# Substitutions in a nanobody against an ArsR/SmtB regulator

The target was an ArsR/SmtB family transcription factor from Ezakiella, possibly just one domain of it.

Target sequence: MEEKYIFNEDTVYDFVEMLKALADSSRLKIIHALMDGTLCVSDISEKTGLGQSLVSHHLSILRAVRAVKPRREGKNIFYTIDDDHVKDIFVKGMNHVSHK

Starting nanobody: QVQLQESGGGLVQAGGSLRLSCAASERLSDIYAMGWFRQAPGREREFLAQIPWDSGSTYYAESVKDRTTISRDNAKNTVYLEMNNLNADDTGIYFCAAQREPRGLSASSYKYWGQGTQVTVSS

In silico complex, binder last:
């Protein structure tokens, strides 16, 4: 079953920028850490082994392209994968390259 | 309703620099992200840079990132664009834009636009 999509200059530009943001091993580790739910920067840092400032930097890139979204809870900011489409891209991509 | 006003355009020599300002009618912390675009004659609006509300986590178009800086001054409710090493291809109308919620980087992702300021690069 094929899904419908919009193809124009803006959607192409936005999709290219999203793919560029995903083309980084540290950012893929952050996506992987978020596959199971919502995490703050310190939790992501612990799960990935990346420093907190680097995690925060990568999250800003991922957020700009709508790969992740922030949610404020009190004083803390938590992150999730933006939606199921982003999860599907990650899962299908990883499964594609891992099947030999 | 976010109102935006660009300033700082004009004639610039090739190899020179520009510094544009964009004054916003609301606090910058109340706007999700501010962006800069430009439009060359006969072309579509081109994304240059974005700066989100939560600080200096900036995002740049690949074509200009090595010579461009977006910044902000919350006290003045103003966002700036600096671009160095200008050439004739940088001639165009430069626009400041704002989005209240995350929508992406392209021009259709921004709801609020300034009037634009002309930048002309001469040799």
């Amino acid at each position: 079953m094929e899904e419908k999509y919009i193809f124009n200059e803006d959607t192409v530009y936005d999709f290219v920028e999203m793919l560029k943001a995903l083309a980084d091993s540290s950012r893929l580790k952050i996506i992987h850490a978020l596959m199971d739910g919502t995490l703050c920067v310190s939790d992501i840092s612990e799960k990935t082994g990346l420093g907190q400032s680097l995690v925060s930097h990568h999250l800003s890139i991922l957020r700009a392209v709508r790969a992740v979204k922030p949610r404020r809870e009190g004083k803390n900011i938590f992150y999730t994968i933006d939606d199921d489409h982003v999860k599907d891209i990650f899962v299908k991509g990883m499964n594609h390259v891992s099947h030999k | 309703q976010v109102q935006l006003q660009e300033s700082g355009g004009g004639l610039v020599q090739a190899g020179g620099s520009l510094r544009l300002s964009c004054a916003a009618s609301e606090r910058l912390s109340d706007i999700y992200a501010m962006g800069w675009f430009r439009q060359a004659p006969g072309r579509e609006r081109e994304f240059l840079a974005q700066i989100p509300w939560d600080s200096g986590s900036t995002y740049y178009a690949e074509s200009v990132k090595d010579r461009t800086t977006i910044s902000r001054d919350n006290a003045k409710n103003t966002v700036y664009l600096e671009m160095n090493n200008l050439n004739a291809d940088d001639t165009g109308i430069y626009f400041c834009a704002a989005q209240r919620e995350p929508r992406g980087l392209s021009a259709s992702s921004y709801k609020y636009w300034g009037q634009g300021t002309q930048v002309t690069v001469s040799s």

The site spanned two helical stretches of the target: an acidic one with Asp10, Tyr13, Asp14 and Glu17, and another running from Ser60 through Arg63 to Val65, followed by Arg66 in a loop. The nanobody, numbered sequentially along its chain, met the first largely with CDR3 and the second largely with CDR2. Its CDR1 Tyr32 hydrogen-bonded to target Arg63, and its framework Phe47 lay against target Tyr13.

All structures and binding changes here were computed predictions, unconfirmed by measurement. In each round, a script altered the incumbent, the best design so far, and the variant was compared with it.

## Round 1: S55D and R103D

With S55D in CDR2 and R103D in CDR3, the design ranked about the same. Asp55 formed a salt bridge with target Arg63, and Asp103 with target Arg66. However, binder Trp53 lost its packing against target Arg72, and binder Tyr59 against target Val65, perhaps offsetting the gains. The starting design stayed.

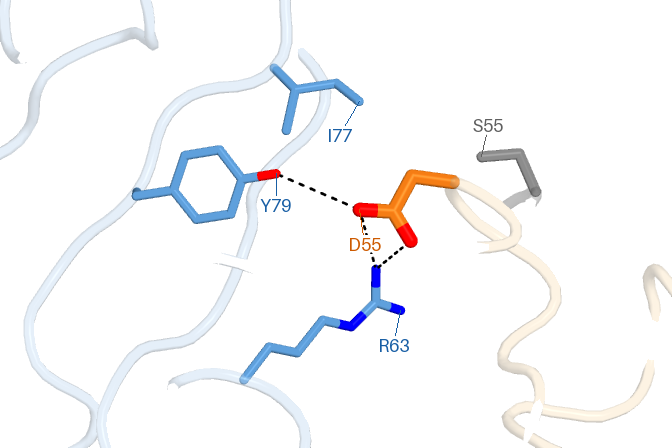
S55D near target Arg63, with the old binder overlaid on the new pose; the old side chain is gray, the new one orange and target residues blue. Each close-up shows one of several predicted models, with close polar atoms joined by dashes; a bond that most other predictions lack is treated as absent in the text.

## Round 2: G104R

G104R in CDR3 ranked far worse and was dropped. Gly104 had only grazed target Asp14, Ala64 and Arg66, and the variant could not be placed reliably. Crowding or repulsion from Arg66 may have contributed in this background.

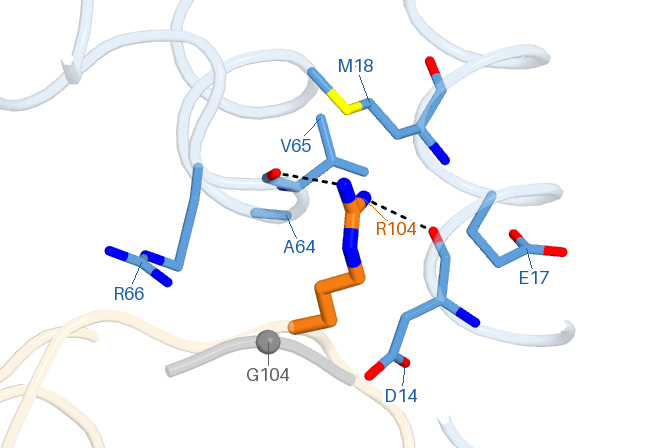
G104R with target Asp14, Ala64 and Arg66.

## Round 3: S106G

The CDR3 substitution S106G ranked far worse, leaving no dependable pose. Ser106 had rested against target Asp10 and hydrogen-bonded to target Asp14 through both backbone and side chain. Glycine lacks the hydroxyl and adds flexibility, and either could have loosened that grip.

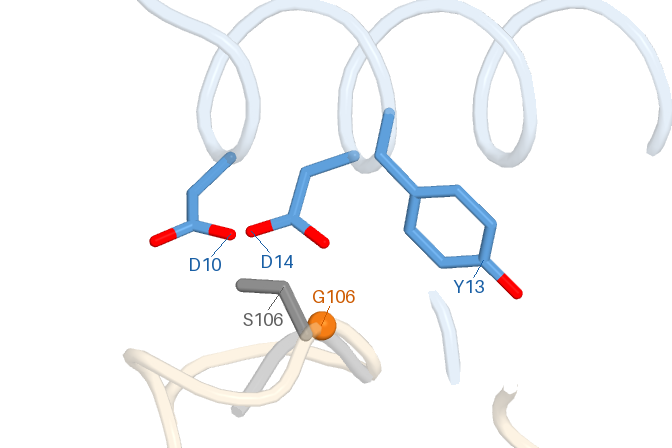
S106G with target Asp10, Tyr13 and Asp14.

## Round 4: D54G

D54G in CDR2 ranked far worse too. Asp54 had formed a salt bridge with target Arg63, and the variant's placement was uncertain, suggesting that the charge pair helped anchor the loop.

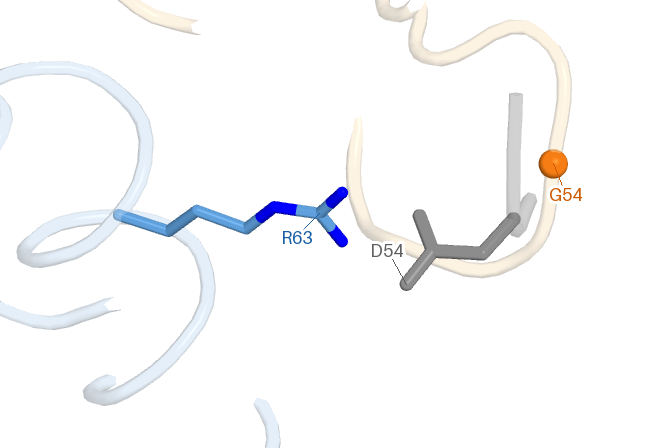
D54G with target Arg63.

## Round 5: P52F and G104R

Combining P52F in CDR2 with G104R gave a design that ranked far better and became the incumbent. Pro52 had scarcely reached target Arg63, whereas the broad ring of Phe52 packed against both Arg63 and Ala64. Arg104 lay against target Asp14 and Arg66, despite sharing the latter's charge.

The gain came even though binder Trp53 left target Arg72, Tyr59 left target Val65, and Ser108 lost its backbone hydrogen bond to target Asp10. Only Phe52 separated this design from round 2, so it made the difference when Arg104 was present.

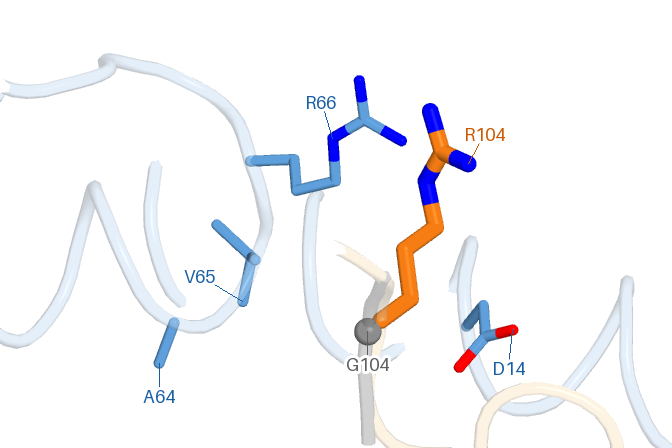
G104R with target Asp14, Ala64, Val65 and Arg66.

## Round 6: P102T and S108L

The CDR3 pair P102T and S108L ranked far worse, with no convincing pose. Pro102 had only brushed target Arg66, while Ser108 had packed against and hydrogen-bonded to target Asp10. Leucine cannot supply that side-chain bond, though losing proline's rigidity may also have mattered.

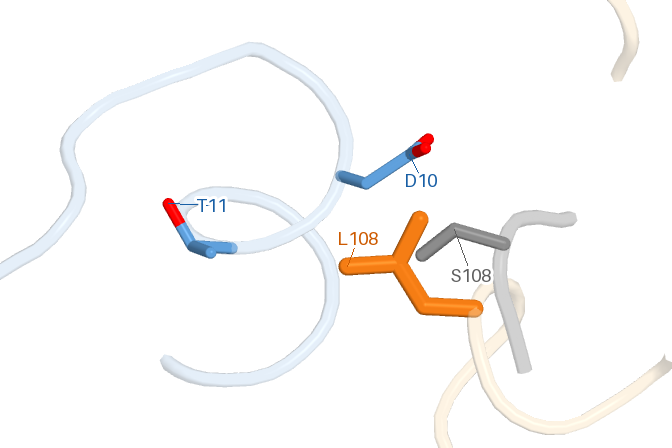
S108L overlaid on the earlier pose, beside target Asp10 and Thr11.

## Round 7: F52W

With F52W, the design ranked far worse and could not be positioned confidently. Tryptophan's double ring was perhaps too large for the space Phe52 had filled against target Arg63 and Ala64.

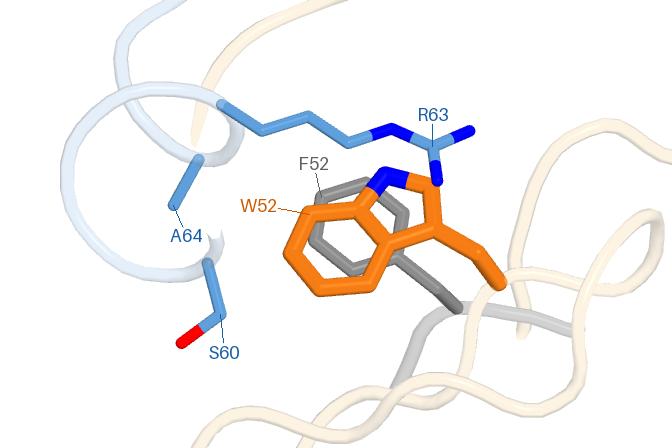
F52W with target Ser60, Arg63 and Ala64.

## Round 8: R100K

R100K in CDR3 ranked better and was carried forward. Neither arginine nor lysine touched the target consistently, so the contacts did not explain the gain.

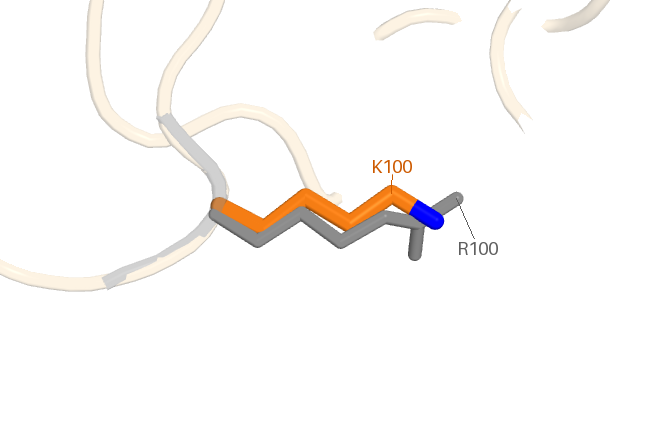
R100K, with no target residue close enough to draw.

## Round 9: S106N

Substituting S106N produced a variant that ranked far worse and lacked a reliable pose. Asparagine can hydrogen-bond, but its longer side chain probably could not reproduce serine's close fit against target Asp10 and Asp14.

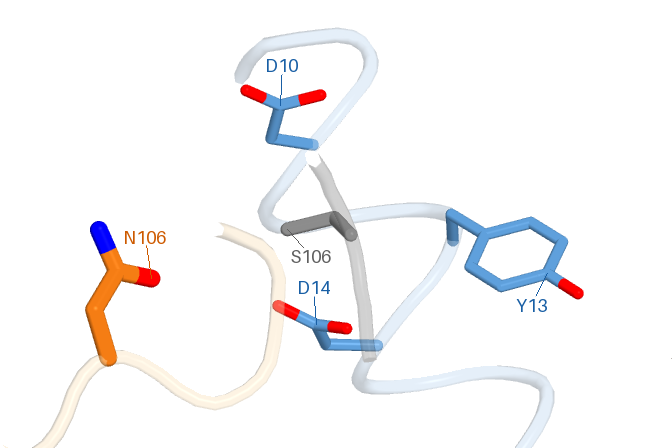
S106N overlaid on the earlier pose, beside target Asp10, Tyr13 and Asp14.

## Round 10: Y59M and L105G

Together, Y59M in CDR2 and L105G in CDR3 ranked far worse. Tyr59 had linked the two helical stretches, hydrogen-bonding to target Glu17 while packing against target Ile61 and Ala64. Leu105 had leaned on Glu17, its backbone bonded to target Asp14. The variant lacked both a hydroxyl and a leucine side chain beside Glu17, and either loss could explain its uncertain placement.

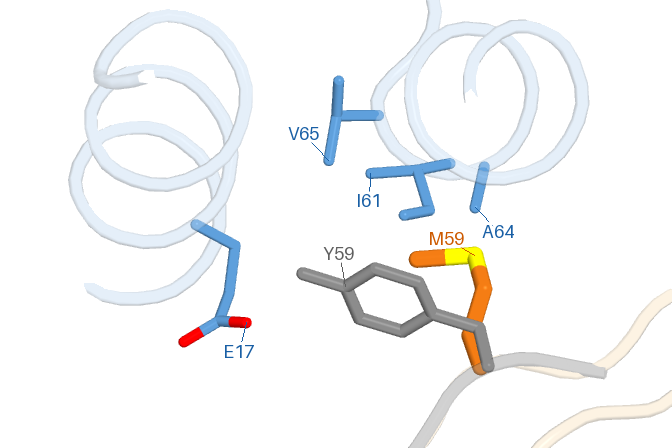
Y59M overlaid on the earlier pose, beside target Glu17, Ile61, Ala64 and Val65.

## Round 11: D54P and S108D

The variant carrying D54P and S108D ranked far worse, without a trustworthy pose. Proline removed the charge that had paired with target Arg63, while aspartate replaced Ser108's hydroxyl with a negative charge near target Asp10. Both were plausible causes.

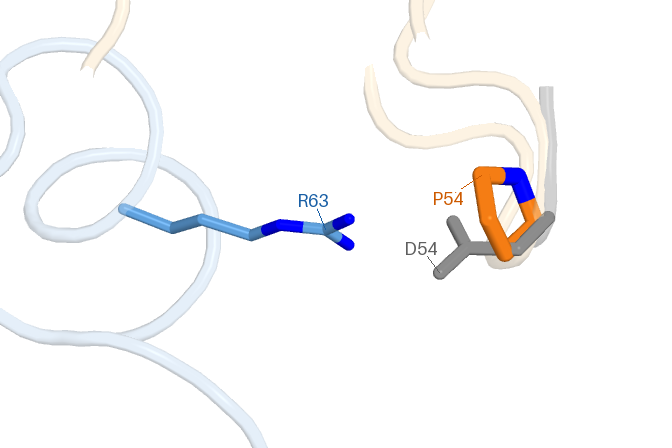
D54P overlaid on the earlier pose, beside target Arg63.

## Round 12: Q50W and A107E

Q50W in CDR2, paired with A107E in CDR3, ranked far worse. Gln50 had lightly touched target Ala64, and Ala107 target Asp10. No clear pose emerged, but tryptophan may have crowded the interface, or glutamate may have repelled Asp10.

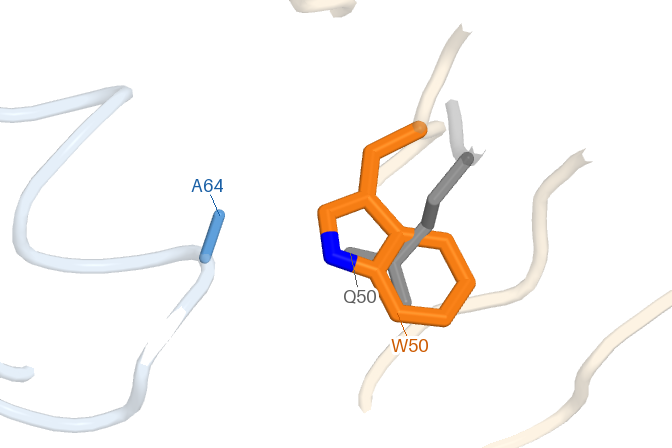
Q50W with target Ala64.

## Round 13: S57G and R104Y

With S57G in CDR2 and R104Y in CDR3, the design ranked better and took over as incumbent. Position 57 only skimmed target Ser60, before and after. Tyr104 kept the packing against target Asp14 and Arg66, added Val65, and removed the like-charge pairing with Arg66. That offered a plausible explanation, although neither substitution was tested alone.

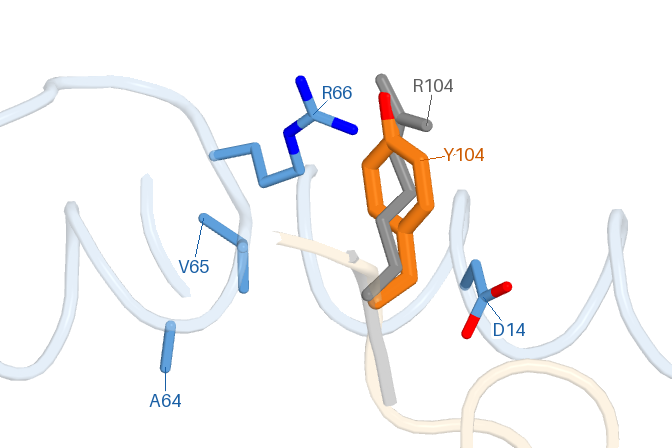
R104Y with target Asp14, Ala64, Val65 and Arg66.

## Round 14: F52Y

F52Y ranked far worse and was discarded. Tyr52 hydrogen-bonded to the target backbone at Ser60 and Ala64, but its packing moved from Arg63 and Ala64 to Ser60 and Arg63. Binder Leu105 gained contact with target Ala64, while binder Tyr59 lost the contact it had regained with target Val65. The extra hydroxyl apparently disturbed the fit by more than its hydrogen bonds repaid.

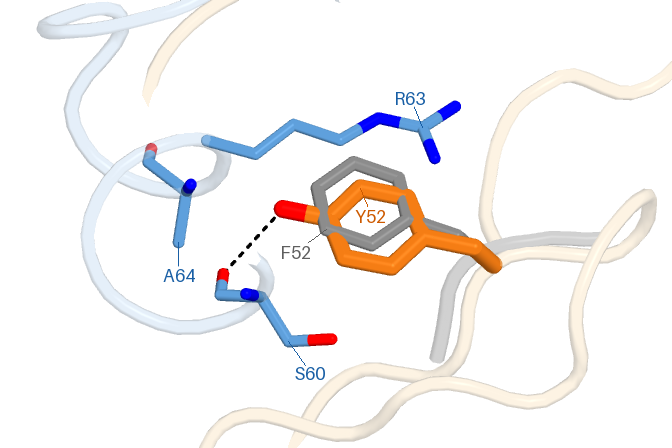
F52Y with target Ser60, Arg63 and Ala64.

## Round 15: Y104F

After Y104F, the ranking was essentially unchanged, and Tyr104 stayed. Phenylalanine packed against the same target residues, Asp14, Val65 and Arg66, suggesting that the hydroxyl contributed little.

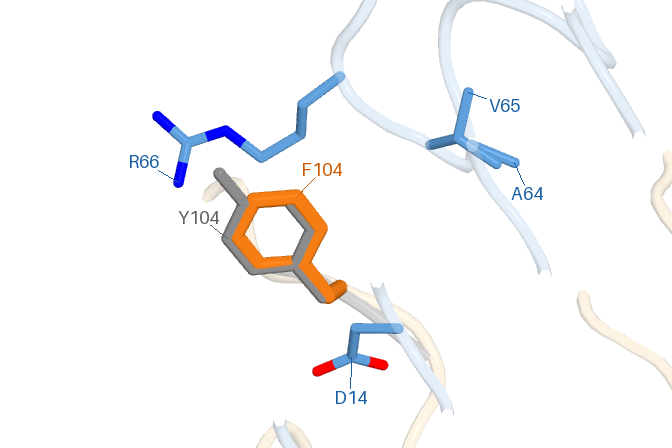
Y104F with target Asp14, Val65 and Arg66.

## Round 16: S55A and Y104Q

The combination of S55A and Y104Q ranked far worse. Ala55 gave up serine's faint contact with target Arg63. Gln104 still packed against target Asp14 and Arg66 but missed Val65. Losing the ring seemed the likelier cause, though the pair could not be separated.

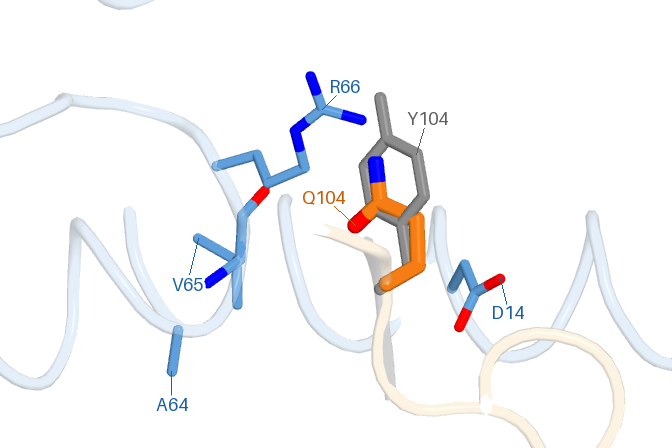
Y104Q with target Asp14, Val65 and Arg66.

## Round 17: S106I

S106I ranked far worse and yielded no reliable pose. Isoleucine brought branched, nonpolar bulk where serine had met target Asp10 and Asp14. Together with the glycine and asparagine results, this suggested a need for both small size and a hydroxyl.

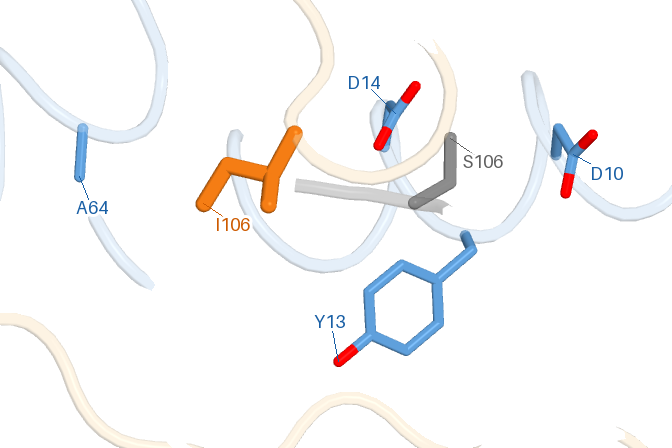
S106I overlaid on the earlier pose, beside target Asp10, Tyr13 and Asp14.

## Round 18: F52Y and R103L

Pairing F52Y with R103L ranked far worse, and the pose was uncertain. Phe52 had packed against target Arg63 and Ala64, while Arg103 had only grazed target Ala64 and Arg66. F52Y had already done poorly alone, so little could be concluded about Leu103.

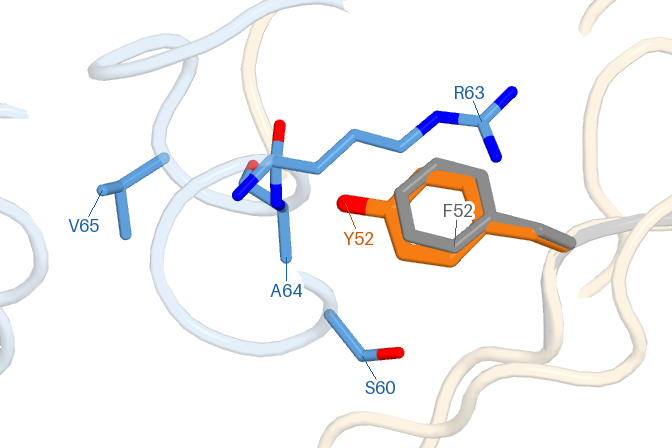
F52Y overlaid on the earlier pose, beside target Ser60, Arg63 and Ala64.

## The best design

The round 13 design was the overall best, carrying P52F, S57G, R100K and G104Y relative to the start. It ranked far better than the starting nanobody, with a confidently predicted interface.

Final sequence: QVQLQESGGGLVQAGGSLRLSCAASERLSDIYAMGWFRQAPGREREFLAQIFWDSGGTYYAESVKDRTTISRDNAKNTVYLEMNNLNADDTGIYFCAAQKEPRYLSASSYKYWGQGTQVTVSS

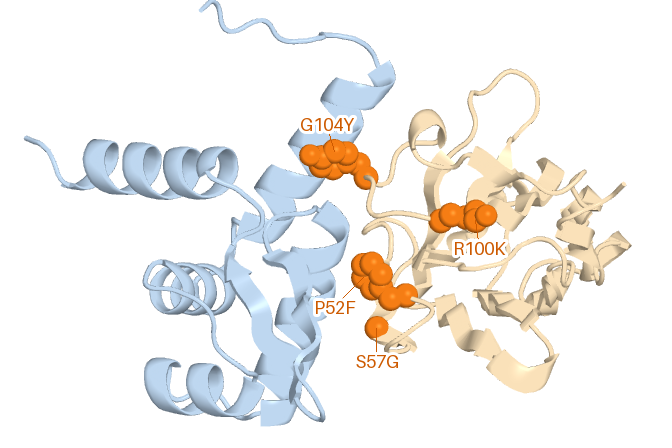
The final complex, with the target pale blue, the binder pale orange and side chains that differ from the start as orange spheres.

## What this target wants from a binder

Along the target's Arg63 to Arg66 stretch, the predictions favored aromatic packing and a well-placed charge. That meant phenylalanine at binder position 52, aspartate at 54 to pair with Arg63, and tyrosine or phenylalanine at 104 to cover Val65 and Arg66, as well as Asp14.

On the acidic helix, they favored serine at binder position 106. Ser108, Leu105 and Tyr59 also looked worth keeping for their contacts with target Asp10, Asp14 and Glu17, although they were changed only in pairs. Binder Tyr32 and Phe47 retained their contacts but went untested.

The predictions argued against enlarging Phe52, even by a hydroxyl, stripping the charge from Asp54, or replacing Ser106. Extra salt bridges and hydrogen bonds brought no predicted gain when existing packing was lost along with them.